The target is the C-terminal domain of an RNA polymerase alpha subunit-type protein from Exiguobacterium. The site spans several short helices and the loops between them, and the binder is an antibody Fv.

Target sequence: MQKRAETDLFLVLAKPAQRALSEHGVTTLQMLETYREDELLQWHGIGPSSIPKLRQLLAEQGLTFHT

Starting design: VH: QVQLQESGPGLVKPSETLSLTCTVSGGSISDDDYSWGWIRQPPGKGLEWIGSIYDNGAAYYNPSLKSRVTISVDTSKNQFSLKMNSMTAADTAVYYCARTGWFSSSGYGDDDSFFFDYWGQGTLVTVSS VL: QSALTQPPSVSGAPGQRVAISCTGSSANSGGIDDVHWYQQLPRTAPKLLIYGKNNRPSGVPDRFSGSQSGTSASLVITGLQPEDEADYFCQSLDLSLLAYVFGTGTKVTVL

This is the structural model for those sequences.
Amino acid sequence: MQKRAETDLFLVLAKPAQRALSEHGVTTLQMLETYREDELLQWHGIGPSSIPKLRQLLAEQGLTFHT
Amino acid sequence: QVQLQESGPGLVKPSETLSLTCTVSGGSISDDDYSWGWIRQPPGKGLEWIGSIYDNGAAYYNPSLKSRVTISVDTSKNQFSLKMNSMTAADTAVYYCARTGWFSSSGYGDDDSFFFDYWGQGTLVTVSS
Amino acid sequence: QSALTQPPSVSGAPGQRVAISCTGSSANSGGIDDVHWYQQLPRTAPKLLIYGKNNRPSGVPDRFSGSQSGTSASLVITGLQPEDEADYFCQSLDLSLLAYVFGTGTKVTVL
């Protein structure tokens, strides 16, 4: 059975971006704190429109990308 | 080609729960590239997104409504459903189901955005005692 | 305050050009994503008209076009026809709410 319960954090993103996050093993928002935004932009499926959405998801939990 | 049809009661009493079902034909809810949404429109007013759901049951909601809304999916029936608790007169509206499409100009996720490409006819739900 | 702002109405004679603005208002800090447009004929469901700023689905006449710069978008109808009399709504993602939001709606009247 398909299950994405822990990774259902990214449902506001397009499927290519969701797949990119899954393929890089991102299952929690905390994991994103170890990456810079420019590192994510190198991932196939992550484009400029994804970053503001991810930034807001992090901010809702008091988190930020690595600086 | 893809068609959506809302069904459910047209009249709901105040404080009760609205329950609507959308039946999809000419396409499959199991297609994981799409999500399936509910949008409402009070008479003579604008549109409000309620929430959307993927075939695996993962749902996301308008934060303003999240506390009283549940969306569910039944892929074996090619249907998805809306429950909205604690209905009031302010919830009187035409309720639409719709498919959420997406677009990326590059095909690599450079620009991604979501729009509602197929809509049901809508069903009027009146909240009155 | 989550709705996108549109003028309540615009009008034009047949053959004329009308433009409908759509402006984000998410506290100047969040912004919006790409803007899409819908046409709603009287007593019918909305129909997708323009997506991804300026793309037309099959069957939409080329007299409809869209544009967007930042949080401001515009729908233009050239060669206005009587059948274009309808309500028009923009839609985007509010980046502060992470919620899909629609514009307040614009009634187009053909004189």
């Amino acid at each position: 059975m398909q299950k994405r319960a822990e990774t259902d954090l990214f449902l506001v993103l397009a499927k290519p971006a969701q797949r990119a996050l899954s393929e890089h093993g991102v299952t929690t928002l905390q994991m994103l704190e170890t990456y810079r935004e420019d590192e994510l932009l190198q991932w196939h499926g992550i484009g400029p429109s994804s970053i503001p959405k991810l930034r807001q998801l992090l901010a809702e939990q008091g988190l930020t990308f690595h600086t | 080609q893809v068609q959506l049809q809302e069904s459910g009661p047209g009249l709901v009493k105040p404080s009760e729960t609205l329950s609507l079902t959308c039946t999809v034909s000419g396409g499959s809810i199991s297609d994981d590239d799409y999500s399936w949404g509910w949008i409402r429109q009070p008479p003579g007013k604008g549109l409000e997104w309620i929430g959307s759901i993927y075939d695996n049951g993962a749902a996301y909601y308008n934060p303003s409504l999240k506390s009283r809304v549940t969306i569910s999916v039944d892929t074996s029936k090619n249907q998805f459903s809306l429950k909205m608790n604690s209905m009031t007169a302010a919830d009187t509206a035409v309720y639409y189901c719709a498919r959420t499409g997406w677009f990326s100009s590059s095909g690599y996720g450079d620009d991604d955005s979501f729009f509602f490409d197929y809509w049901g006819q809508g069903t009027l739900v009146t909240v009155s005692s | 305050q989550s709705a996108l702002t549109q003028p309540p109405s615009v009008s034009g004679a047949p053959g004329q050009r009308v433009a409908i603005s759509c402006t984000g208002s998410s506290a100047n800090s969040g912004g919006i994503d790409d803007v899409h447009w819908y046409q709603q004929l009287p007593r019918t469901a909305p129909k997708l008209l323009i997506y991804g700023k300026n793309n037309r689905p099959s069957g939409v006449p080329d007299r409809f076009s869209g544009s967007q710069s930042g949080t401001s978008a515009s729908l233009v109808i050239t060669g206005l026809q009587p059948e274009d009399e309808a309500d028009y709504f923009c839609q985007s993602l509010d980046l502060s709410l992470l919620a899909y939001v629609f514009g307040t709606g614009t009634k187009v009247t053909v004189l």

Antibody residues are marked HC (heavy chain) or LC (light chain), and unmarked residues belong to the target. Numbering runs sequentially along each chain. All structures and binding effects here are model predictions, and experiments might show something different.

## Round 1: HC 56 and 108

The first replacements are HC Asn56Arg/Tyr108His. The asparagine, in CDR-H2, only grazes the target's Arg4, while the tyrosine, in CDR-H3, shares a backbone hydrogen bond with Gly45.

Predicted binding is improved, and this becomes the working design. HC Arg56 forms salt bridges with Glu6 and Asp8 and bonds to the Thr7 backbone, despite the like charge of nearby Lys15. The histidine merely brushes His44, so charge pairing is a plausible explanation, though the pair is tested together.

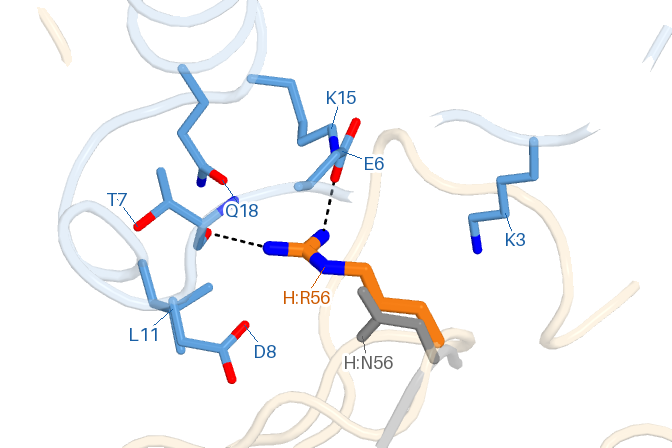
HC Asn56Arg near Glu6, Asp8 and Lys15, with the old side chain gray, the new one orange and target residues blue. Here and below, any dashes link polar atoms that lie close in one sampled model; the text counts only contacts that most of the models share.

## Round 2: HC 32, 54 and 112

HC Asp32Gly/Tyr54Val/Asp112Ala shrinks three side chains. HC Asp32 touches Lys15, HC Tyr54 lies against Leu11 and hydrogen-bonds to Gln18, and HC Asp112 bonds with Ala14, Ser49, Ser50 and Lys53.

The calculation strongly disfavors the set. No reliable bound arrangement emerges, so there are no contacts to show which loss matters.

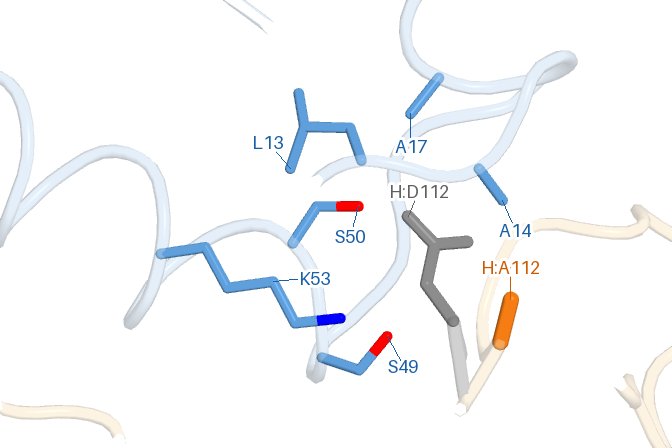
HC Asp112Ala with Ala14, Ser49, Ser50 and Lys53.

## Round 3: HC 54 and LC 33

HC Tyr54Gln/LC Asp33Glu replaces the ring beside Leu11 and Gln18 and lengthens an acid paired with Lys53.

This is predicted to weaken binding. The glutamate keeps its salt bridge, but the glutamine rests on Leu11 and Lys15 without the tyrosine's hydrogen bonds, and HC Arg56 loses its bridge to Glu6. Those missing polar links may be the cost.

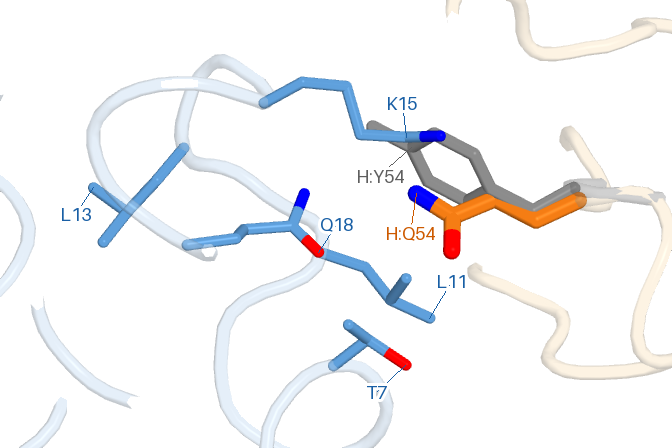
HC Tyr54Gln beside Leu11, Lys15 and Gln18.

## Round 4: HC 102 and 110

HC Trp102Met/Asp110Gln alters two residues touching Pro16, with the tryptophan also covering Ala14.

Predicted binding is essentially unchanged, and the working design stays. The methionine settles against Lys15 and the glutamine makes a backbone bond with Gly47, apparently an even trade.

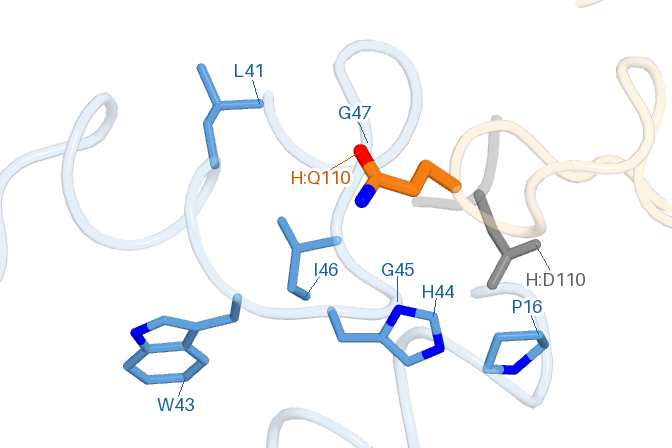
HC Asp110Gln near Pro16 and Gly47.

## Round 5: LC 98

LC Leu98Arg puts a charge where leucine nestles among Val12, Lys53, Gln56 and Leu57.

Predicted binding is sharply reduced. The arginine keeps Val12 and reaches Glu60 for a salt bridge, but leaves the other neighbors, and HC Arg56 loses its bridges. A new ion pair seems a poor substitute for snug hydrophobic packing here.

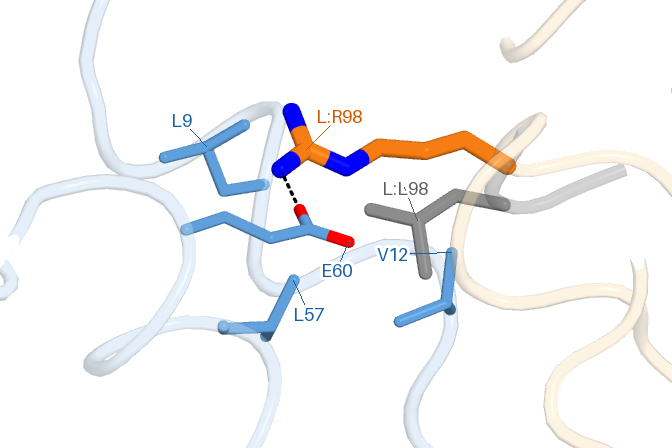
LC Leu98Arg near Val12, Leu57 and Glu60, with the old binder overlaid on the new pose.

## Round 6: HC 56

HC Arg56Lys keeps the positive charge facing Glu6, Thr7 and Asp8.

The replacement is expected to hurt. Lysine finds no lasting contact, suggesting that charge alone is insufficient. Arginine reaches farther, and its flat guanidinium group can hydrogen-bond in several directions.

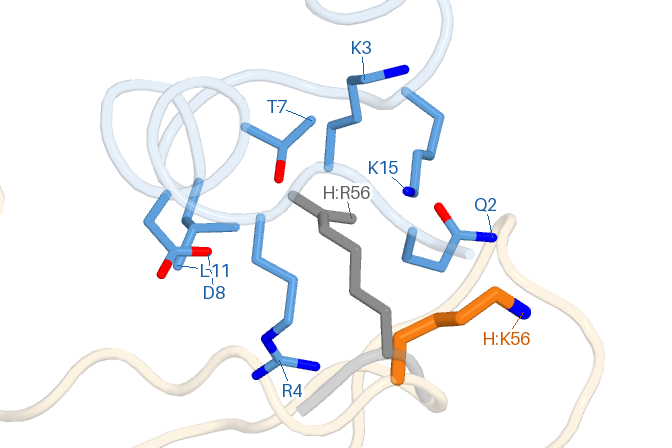
HC Arg56Lys with Thr7, Asp8 and Lys15.

## Round 7: HC 33 and 111, LC 95

In HC Asp33Phe/HC Asp111Leu/LC Leu95Ile, the old residues respectively pair with Arg19, skim Gly47 and Ser49, and lean on Pro52 and Lys53.

The calculation shows little preference, so none is kept. The phenylalanine makes no stable contact, the new leucine hardly engages, and the isoleucine retains Pro52. The Arg19 salt bridge appears dispensable.

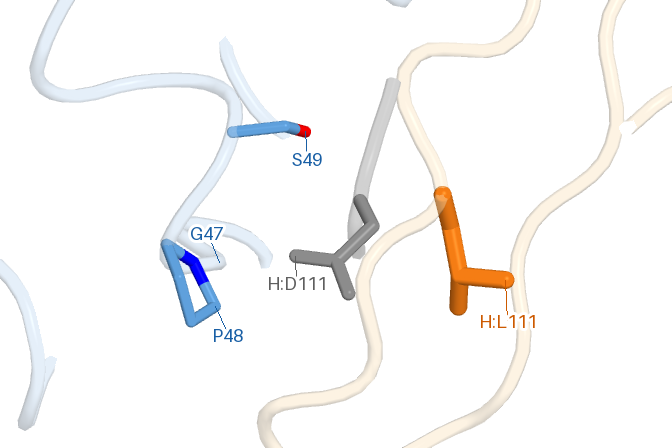
HC Asp111Leu beside Gly47, Pro48 and Ser49.

## Round 8: HC 56 and LC 93

HC Arg56Pro/LC Leu93Val removes the partner of Glu6 and Asp8 and shortens a leucine touching Val12 and Lys53.

Predicted binding is reduced. Proline has no regular target contact, valine no longer reaches Val12, and HC Tyr54 loses its bond to Gln18. Either replacement could be responsible.

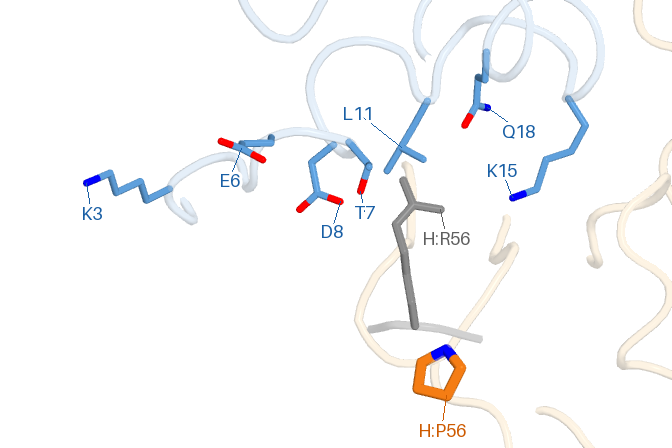
HC Arg56Pro near Glu6, Asp8 and Gln18.

## Round 9: HC 109 and 110, LC 96

Next comes HC Gly109Leu/HC Asp110Tyr/LC Ser96Gly. The glycine grazes Gly47, the aspartate touches Pro16, and the serine's backbone bonds to Gln56.

Predicted binding holds about level, and the set is dropped. Neither bulky newcomer engages the target steadily. The Gln56 bond survives, as it needs no side chain from the antibody.

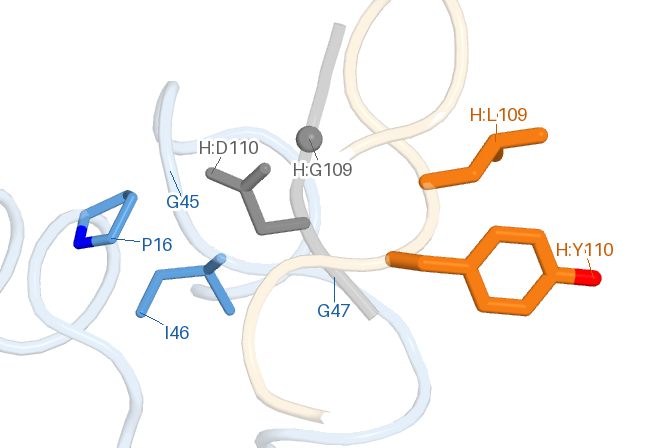
HC Gly109Leu/Asp110Tyr near Pro16, Gly45 and Gly47.

## Round 10: HC 108 and 112, LC 95

HC His108Tyr/HC Asp112Ser/LC Leu95Ile restores the tyrosine near His44, trims the aspartate bonded to Ala14, Ser49, Ser50 and Lys53, and revisits the leucine on Pro52 and Lys53.

The calculation favors this combination, and all three carry forward. The tyrosine and serine touch the target only lightly, and the isoleucine keeps Pro52, which hardly explains the gain. The benefit may be indirect: LC Tyr100 now bonds to the Val12 backbone, and LC Asp33 presses against Lys53.

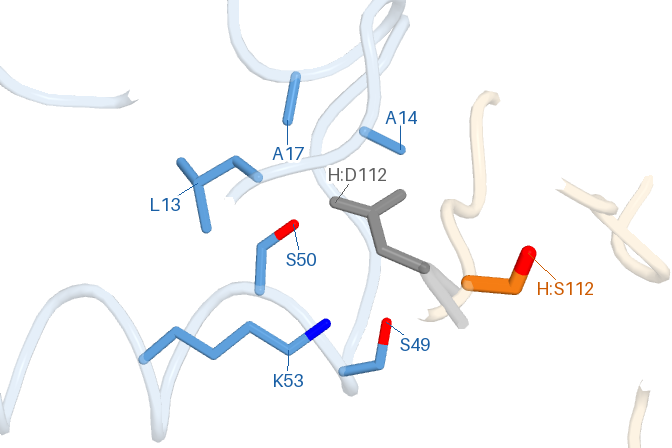
HC Asp112Ser with Ala14, Ser49 and Lys53.

## Round 11: HC 60 and LC 95

HC Tyr60Met/LC Ile95Met changes residues resting on Leu11 and Pro52, respectively.

The pair is predicted to weaken binding. The methionines add contacts with Val12 and Lys53, but the LC Tyr100 hydrogen bond disappears. Flexible side chains may also cost more to hold in place than a ring or a branched one.

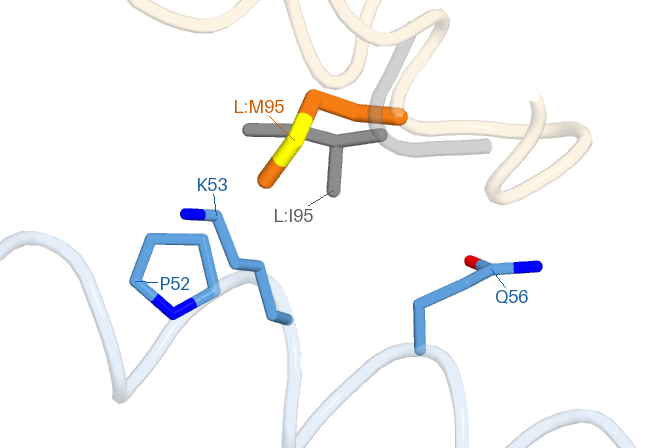
LC Ile95Met beside Pro52, Lys53 and Gln56.

## Round 12: HC 114

HC Phe114Thr exchanges a ring spanning Val12, Leu13 and Ala14 for a small polar side chain.

It is expected to help and joins the working design. Threonine touches only Ala14, but HC Asp110 gains a backbone bond with Gly47, and HC Asp111 settles onto Gly47 and Pro48. Less bulk probably lets CDR-H3 fit this neighboring stretch better.

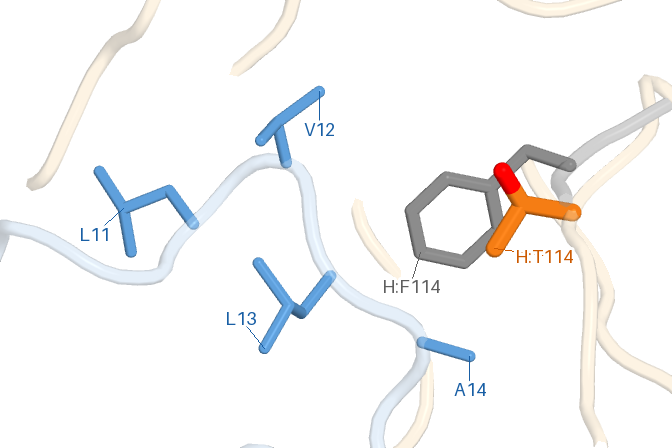
HC Phe114Thr beside Val12, Leu13 and Ala14.

## Round 13: HC 56 and 107

HC Arg56Asn/Gly107Tyr removes the arginine, now bridging only Asp8 and still close to Lys15, and enlarges a glycine with no regular contact.

Predicted binding is about the same, so the working design stands. Neither new residue holds the target, while HC Asp32 gains a salt bridge with Arg19. That gain and reduced repulsion from Lys15 may offset losing Asp8.

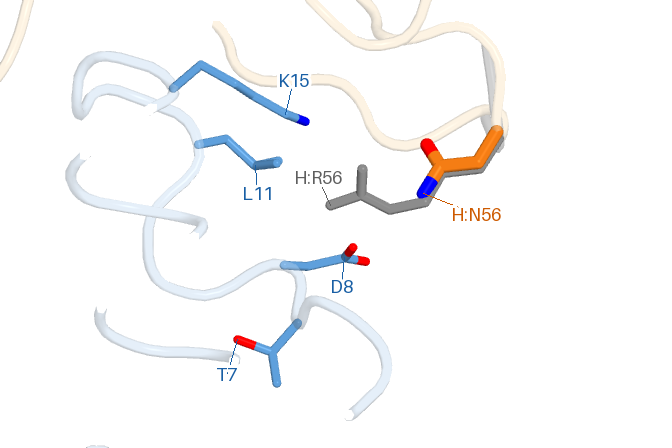
HC Arg56Asn near Asp8 and Lys15.

## Round 14: HC 32, 54 and 58

HC Asp32Trp/Tyr54Phe/Ala58Ser changes an aspartate whose backbone bonds to Lys15 and two residues flanking Leu11, with the tyrosine also bonding to Gln18.

The set is disfavored by the calculation. Tryptophan covers Lys15 and Arg19 and serine bonds to Asp8, but phenylalanine lacks the hydroxyl for Gln18, and HC Asp33 loses its Arg19 bridge. The missing hydroxyl is a reasonable suspect, though it is not tested alone.

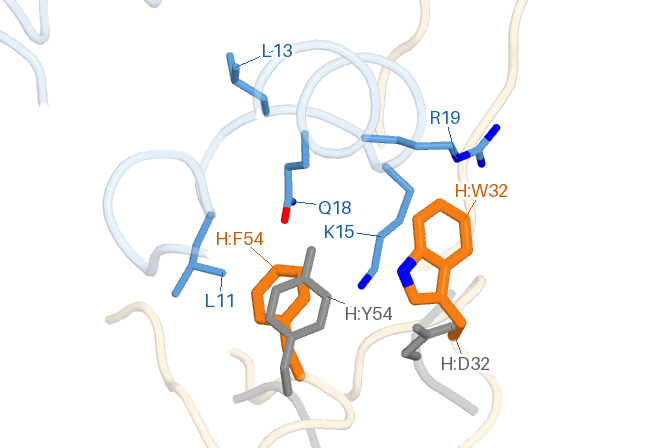
HC Asp32Trp/Tyr54Phe with Leu11, Lys15, Gln18 and Arg19.

## Round 15: HC 109 and 111

HC Gly109Ser/Asp111Ile replaces a glycine skimming His44 through Ile46 and an aspartate that now lies on Gly47 and Pro48 and hydrogen-bonds to Ser49.

Predicted binding is greatly reduced. The antibody shifts, with the serine's backbone bonding to Gly47, the isoleucine moving onto Ala14, Pro16 and Gly45, and HC Arg56 losing Asp8. Aspartate suits the exposed backbone at a helix's start, which may matter here. Leucine was tolerated in round 7, but this position was scarcely engaged then.

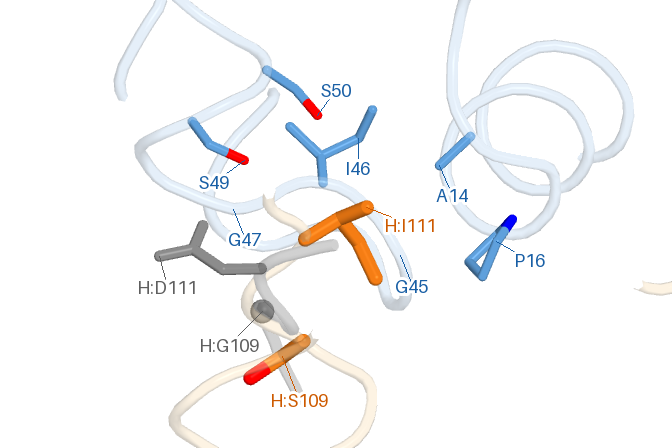
HC Gly109Ser/Asp111Ile near Ala14, Pro16, Gly47 and Ser49.

## Round 16: HC 110 and LC 29

HC Asp110Asn/LC Ser29Gly neutralizes an aspartate whose backbone bonds to Gly47 and removes a serine with no lasting target contact.

Predicted binding barely moves, and neither is kept. The asparagine instead bonds to His44 and touches Gly45, which suggests that this position accepts several arrangements.

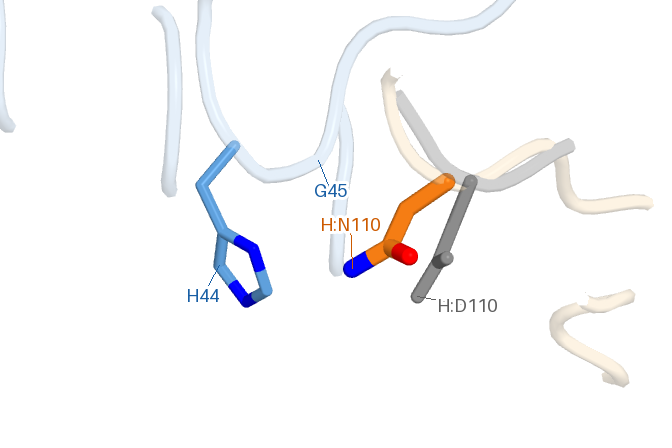
HC Asp110Asn beside His44 and Gly45.

## The resulting design and its lessons

The best design comes from round 12 and carries HC Asn56Arg/Asp112Ser/Phe114Thr and LC Leu95Ile. Its predicted binding is greatly improved over the start, and its interface is modelled with confidence.

Final design: VH: QVQLQESGPGLVKPSETLSLTCTVSGGSISDDDYSWGWIRQPPGKGLEWIGSIYDRGAAYYNPSLKSRVTISVDTSKNQFSLKMNSMTAADTAVYYCARTGWFSSSGYGDDSSTFFDYWGQGTLVTVSS VL: QSALTQPPSVSGAPGQRVAISCTGSSANSGGIDDVHWYQQLPRTAPKLLIYGKNNRPSGVPDRFSGSQSGTSASLVITGLQPEDEADYFCQSLDISLLAYVFGTGTKVTVL

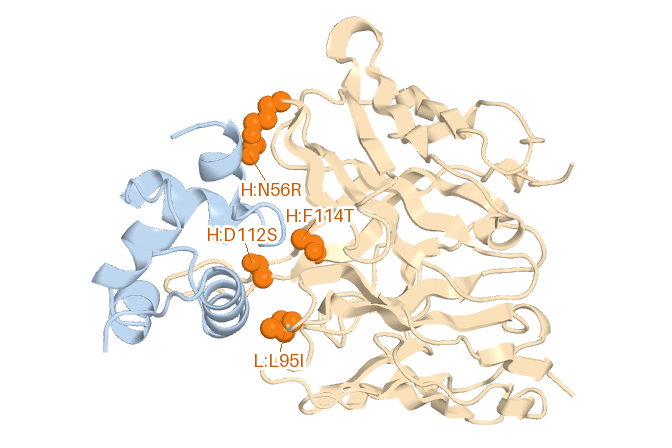
The final complex, with the target pale blue, the binder pale orange and side chains that differ from the start as orange spheres.

The predictions favor hydrophobic cover for the target's Leu11, Val12 and Leu57, supplied by tyrosines at HC 54 and 60 and leucines at LC 93 and 98. The evidence is clearest for LC Leu98, the only one of these changed alone.

Around that patch they favor well-placed polar groups: the HC Tyr54 hydroxyl at Gln18, an acid at LC 33 facing Lys53, and probably HC Asp111 at Ser49. Arginine at HC 56 suits Asp8 better than lysine does, although its advantage over asparagine seems to depend on context.

In CDR-H3, the calculation prefers threonine to phenylalanine at HC 114, accepts serine at HC 112 and tolerates variety at HC 110. It argues against arginine at LC 98, and against trading established packing or hydrogen bonds for side chains that merely touch more of the target.